The target is polyhydroxyalkanoic acid synthase from Corallincola.

Target sequence: MAAILLVRAHDLGHDKVRELSEKVADKLAEKYGIEWQWQEELLIFTHDGGADGHLRPTEHQLEISIKLGFMLSLFKDSIETSINEQLDRLLS

Starting minibinder sequence: QFSRIFRNILRLLREVLEALRKKAREGDKDEIREYARDFRNYLARQKRRYKEARRRGENGEEEEEEEEILEELELELEEELKKILSQ

All structures described here, and all gains, losses and ties in affinity, are computed rather than measured.

## Trial 1: Glu34Val

Glu34Val, in the binder's second helix, lowers predicted affinity. Glu34 rests against the target's Phe70, and valine does too, although the binder's Asp38 loses its packing against that residue. A hydrophobic side chain beside an aromatic ring is no automatic gain: valine is β-branched and may suit this helix less well than glutamate. The starting sequence remains the working design.

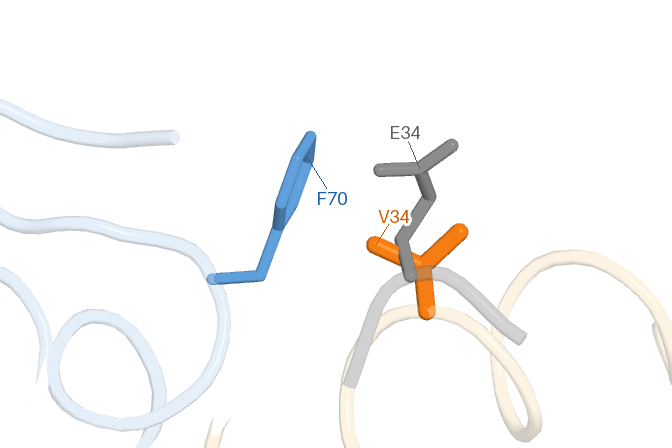
Glu34Val beside target Phe70, with the old side chain in gray, the new one in orange and the target in blue. Dashes in these pictures mark polar contacts in a single prediction; the discussion ignores those that don't recur across predictions.

## Trial 2: Asp38Asn

With Asp38Asn, one turn further along the second helix, predicted affinity is much lower. Asp38 lies against the target's Phe70 and Met71 and hydrogen-bonds to their backbone, whereas the variant cannot be placed reliably on the target. Asparagine has nearly the same shape but no charge, which suggests that the carboxylate matters. Asp38 stays.

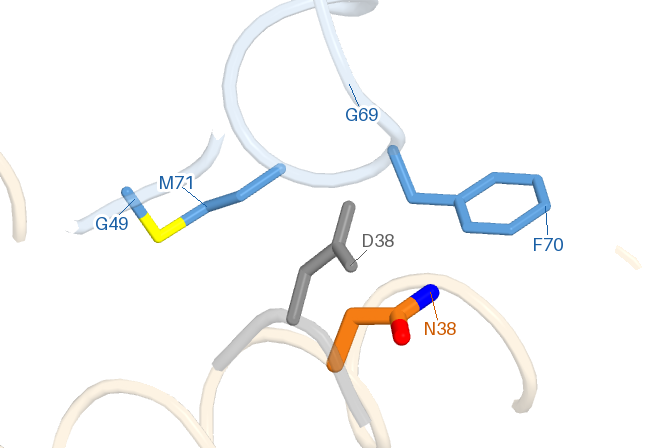
Asp38Asn with target Gly49, Gly69, Phe70 and Met71.

## Trial 3: Glu15Asp

Predicted affinity is lower for Glu15Asp, in the binder's first helix, so glutamate is retained. Both acids touch the target's Phe75. Elsewhere, binder Arg11 and Lys23 gain contact with target Lys31 and Leu74, respectively, but binder Asp38 loses its hydrogen bond to the target's Phe70 backbone, and binder Arg49 its salt bridge to target Glu35. The shorter side chain may shift the binder at the expense of these polar contacts.

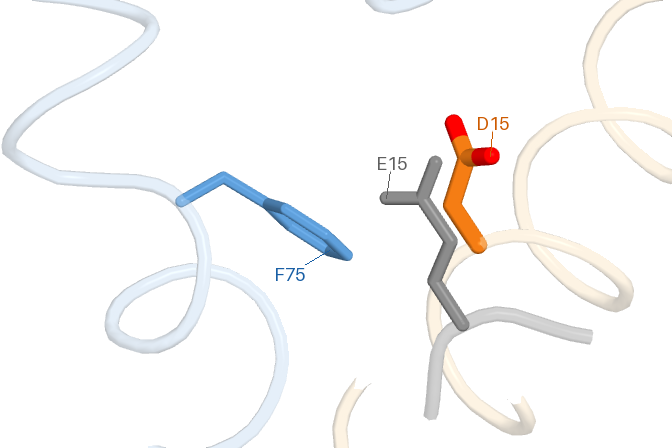
Glu15Asp beside target Phe75.

## Trial 4: Asp38Leu

Asp38Leu gives a far lower predicted affinity and is discarded. No dependable bound arrangement emerges. Leucine might seem a good partner for the target's hydrophobic Phe70 and Met71, but its side chain cannot hydrogen-bond to their backbone as aspartate does, which probably outweighs any packing it offers.

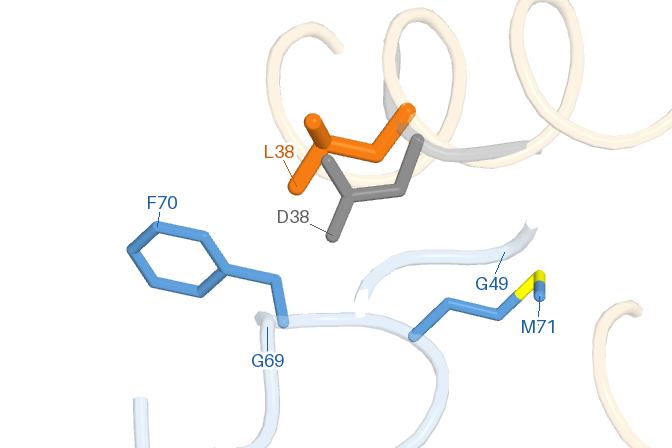
Asp38Leu, overlaid on the working design's pose, with target Gly49, Gly69, Phe70 and Met71.

## Trial 5: Asp38Ala

The replacement Asp38Ala lowers predicted affinity sharply and is not kept. The binder's position on the target becomes uncertain. Alanine favors helices and is too small to crowd the site, so the likely cause is the missing carboxylate and its bonds to the target's backbone.

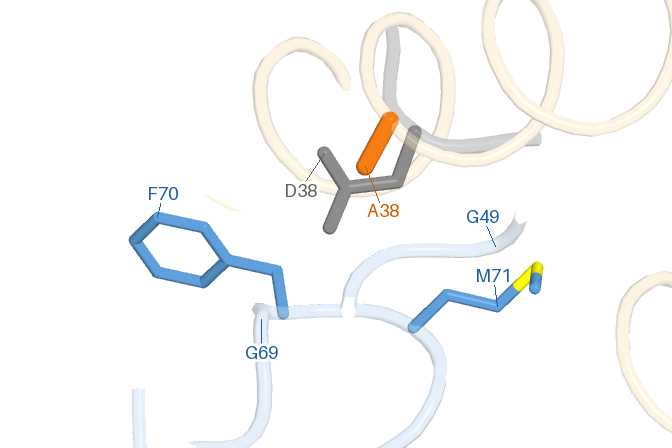
Asp38Ala, superimposed on the working design's pose, with target Gly49, Gly69, Phe70 and Met71.

## Trial 6: Asp38Ser

For Asp38Ser, predicted affinity is lower, though by less than for the earlier replacements here. Serine's hydroxyl could in principle supply some of aspartate's hydrogen bonding to the target's backbone, but the modelled complex is too uncertain to confirm this. The working design keeps aspartate.

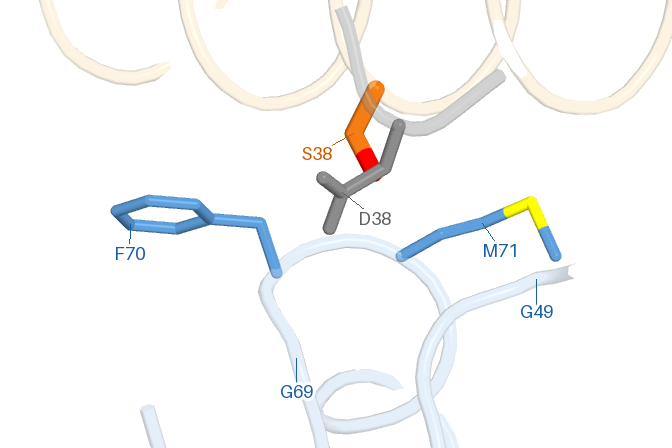
Asp38Ser near target Gly49, Gly69, Phe70 and Met71.

## Trial 7: Tyr42Lys

Tyr42Lys, in the second helix, makes predicted affinity much lower. Tyr42 lies across the target's His47, Asp48 and Gly49 and also reaches Met71. With lysine there is no trustworthy placement of the binder. A positive charge near target Asp48 looks attractive, but a thin, flexible chain probably cannot replace the broad packing surface of a ring. Tyr42 remains.

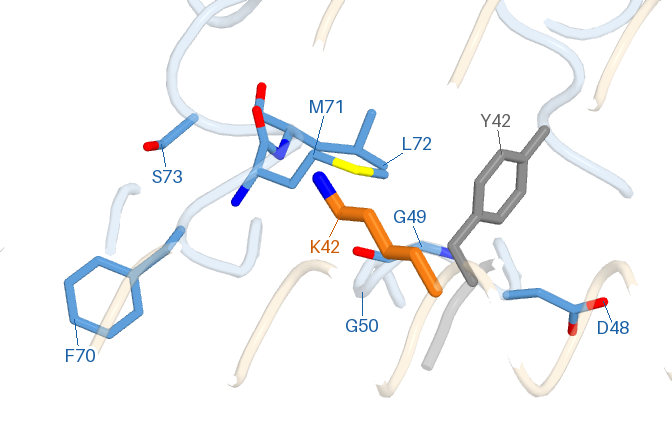
Tyr42Lys, overlaid on the working design's pose, with target residues including Asp48, Gly49 and Met71.

## Trial 8: Asp38Tyr

Predicted affinity falls steeply with Asp38Tyr, and the replacement is set aside. The variant has no well-defined binding mode. Tyrosine can form hydrogen bonds, but its hydroxyl sits at the end of a large neutral ring, probably too far out to meet the target backbone that aspartate engages.

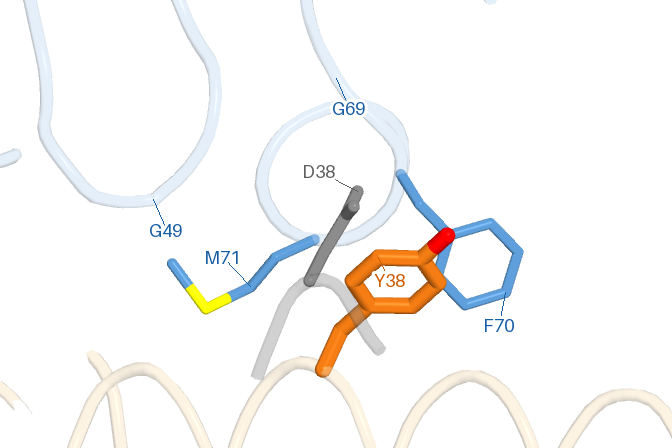
Asp38Tyr alongside target Gly49, Gly69, Phe70 and Met71.

## Trial 9: Ile5Lys

Ile5Lys, near the start of the first helix, gives a higher predicted affinity. Neither side chain makes lasting contact with the target. Elsewhere, binder Arg4 now meets target Glu30 and binder Leu12 meets target Leu72, while binder Asp38 stops packing against target Phe70. The benefit appears indirect, perhaps a small change in how the helix sits, and the contacts do not establish its cause. Lys5 enters the working design.

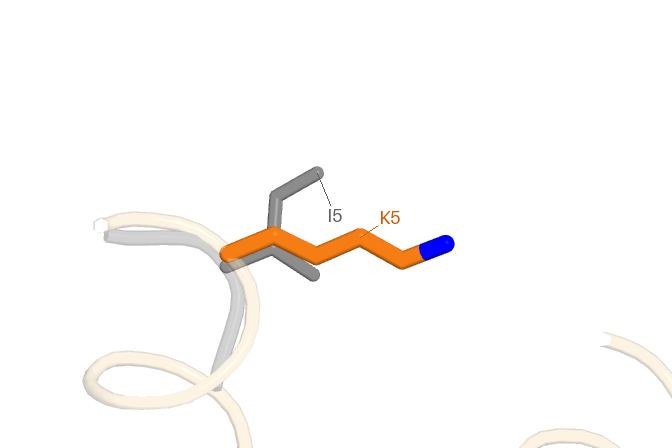
Ile5Lys, with no target residue near enough to be drawn.

## Trial 10: Lys23Leu

Lys23Leu, in the first helix, leaves predicted affinity about the same. Lys23 leans on the target's Leu74, whereas leucine finds no consistent partner. Since that contact disappears at no clear cost, it is probably peripheral. The working design retains Lys23.

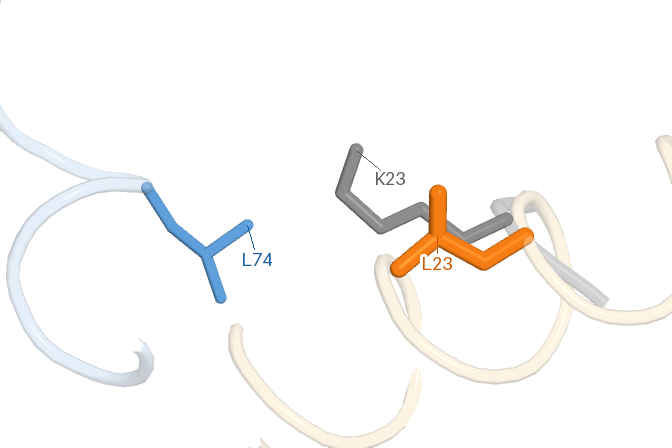
Lys23Leu with target Leu74.

## Trial 11: Tyr35Thr

With Tyr35Thr, in the binder's second helix, predicted affinity is much higher. Tyrosine contacts the target's Phe70, Met71 and Leu74, while threonine touches only Met71. Binder Arg4 also loses contact with target Glu30, and binder Leu12 with target Met71.

These losses do not by themselves explain the gain. One possibility is that the bulky ring crowds the target's hydrophobic patch, and a smaller residue lets the second helix settle more comfortably. Touching more of the target need not mean fitting it better. Thr35 is carried forward with Lys5.

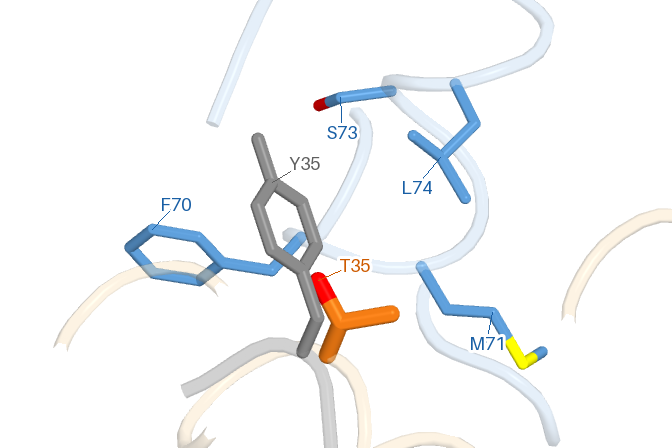
Tyr35Thr with target Phe70, Met71, Ser73 and Leu74.

## Trial 12: Val16Ala

Val16Ala, in the first helix, lowers predicted affinity relative to the new working design. Val16 nestles among the target's Met71, Leu74 and Phe75. Alanine still touches Met71 and Phe75 but no longer reaches Leu74, so it probably leaves this hydrophobic site underfilled. Valine stays.

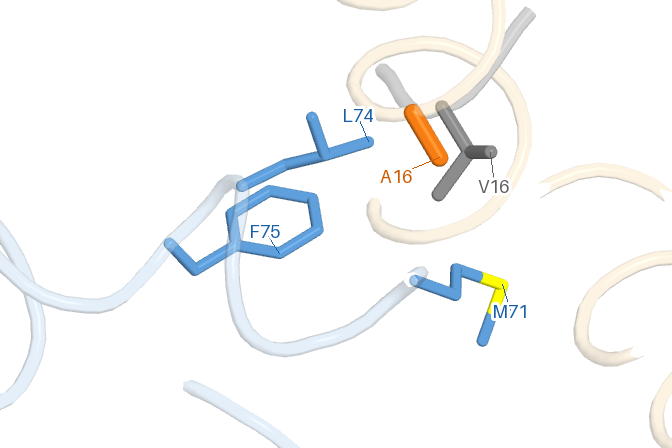
Val16Ala among target Met71, Leu74 and Phe75.

## Trial 13: Val16Gln

Predicted affinity is far lower with Val16Gln, which is not adopted. The variant cannot be positioned with any certainty. Glutamine would bring a longer, polar side chain to the target's Met71, Leu74 and Phe75, and burying an amide without good hydrogen-bond partners is likely to be costly.

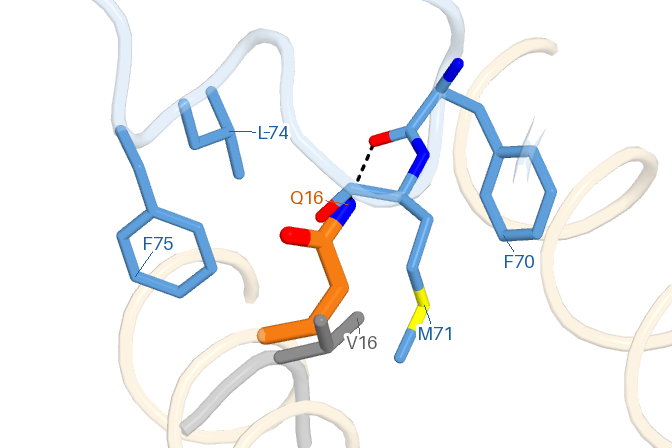
Val16Gln with target Phe70, Met71, Leu74 and Phe75.

## Trial 14: Lys23Leu

Tried now with Thr35 in place, Lys23Leu leaves predicted affinity essentially unchanged. Position 23 again loses contact with the target's Leu74, and this time binder Leu12 regains contact with target Met71. A neutral result in both backgrounds supports the view that Lys23 contributes little. The working design is unaltered.

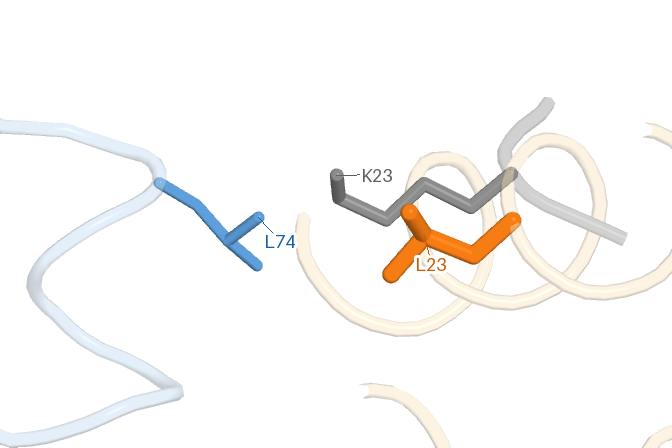
Lys23Leu shown with target Leu74.

## Trial 15: Val16Trp

Val16Trp brings a large drop in predicted affinity. Like valine, tryptophan touches the target's Met71, Leu74 and Phe75, but its surroundings rearrange. Binder Thr35 leaves target Met71 to lie against Phe70 and hydrogen-bond to its backbone. Binder Leu12 loses target Leu72, and binder Arg11 gains packing against target Lys31. The large indole probably overfills the site and displaces its neighbors, so Val16 is kept.

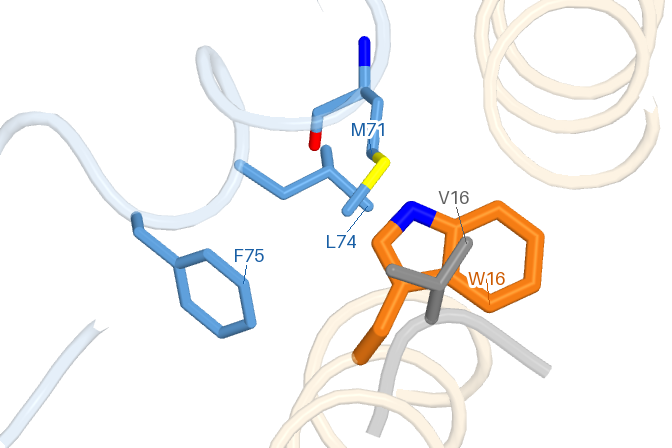
Val16Trp among target Met71, Leu74 and Phe75.

## Trial 16: Arg49Lys

Arg49Lys, in the binder's second helix, raises predicted affinity. In the working design Arg49 forms a salt bridge only with the target's Asp48, whereas lysine pairs with both Asp48 and Glu35 of the target. The shorter side chain, with its compact charge, may fit better between these acids.

The first helix adjusts too: binder Arg4 forms a salt bridge with target Glu30, and binder Asn8 and Ile9 meet target Lys31 and Gly33, respectively. Binder Arg11 loses its hydrogen bond to the target's Lys31 backbone, and binder Tyr42 its contact with target Met71. The gain may therefore be spread across the interface. Lys49 joins the working design.

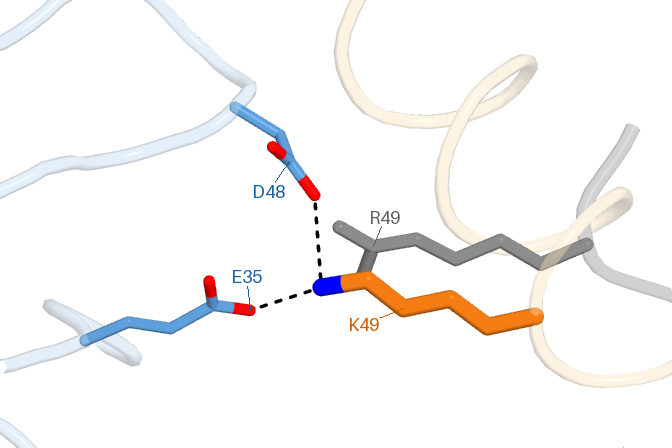
Arg49Lys with target Glu35 and Asp48.

## Trial 17: Asp38Asn

In the updated working design, Asp38Asn makes predicted affinity much lower. This time the variant can be placed, and asparagine reproduces aspartate's contacts, packing against the target's Gly49 and Met71 and hydrogen-bonding to the backbone of Phe70 and Met71. Binder Tyr42 even regains target Met71.

The contacts thus do not explain the loss, but charge may. Target Phe70 and Met71 begin a helix, where exposed backbone NH groups generally favor a negative carboxylate over a neutral amide. Asp38 is retained.

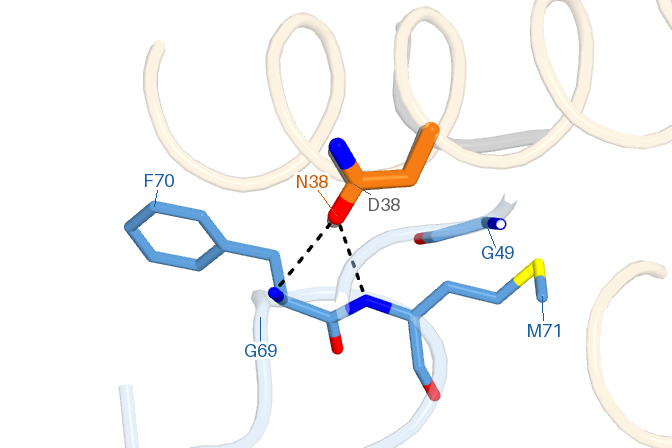
Asp38Asn beside target Gly49, Gly69, Phe70 and Met71.

## What this target wants from a binder

The best design combines Ile5Lys, Tyr35Thr and Arg49Lys, and its predicted affinity is much higher than that of the starting design.

Final sequence: QFSRKFRNILRLLREVLEALRKKAREGDKDEIRETARDFRNYLARQKRKYKEARRRGENGEEEEEEEEILEELELELEEELKKILSQ

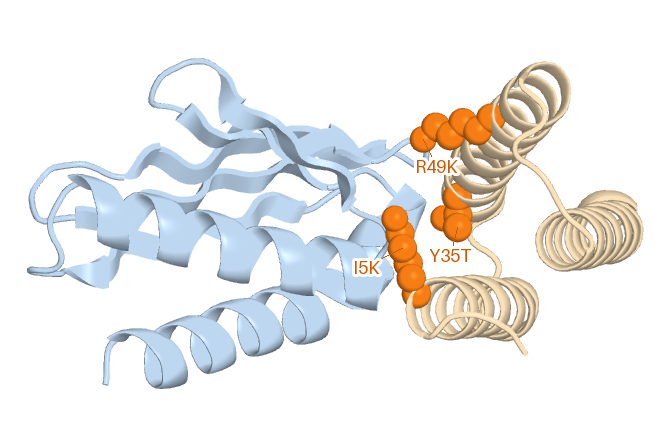
The final complex, with the target in pale blue, the binder in pale orange and the side chains that differ from the start as orange spheres.

The predictions favor a binder that covers the target's hydrophobic stretch from Phe70 to Phe75 without crowding it. Binder Leu12, Val16, Ala19 and Phe39 supply nonpolar packing, with Glu15, Glu31 and Glu34 also lying against the target's aromatic residues. Position 16 does best with a modest hydrophobic side chain, valine outperforming alanine, glutamine and tryptophan. At position 35, threonine is strongly preferred to tyrosine.

Along the binder's second helix, the predictions call for aspartate at 38, bonded to the target's Phe70 and Met71 backbone, and favor tyrosine over lysine at 42, against target His47, Asp48 and Gly49. Binder Arg45 and Gln46 also engage target Asp48, and lysine at 49 bridges it and target Glu35. On the first helix, Arg4, Asn8 and Ile9 meet the target around Glu30 to Gly33. Lysine is favored over isoleucine at 5 despite having no steady contact, while position 23 accepts lysine or leucine.

The changes to avoid, by these predictions, are removing the charge at binder position 38, trading the ring at 42 for lysine, making 16 smaller, polar or very bulky, shortening Glu15 to aspartate and replacing Glu34 with valine.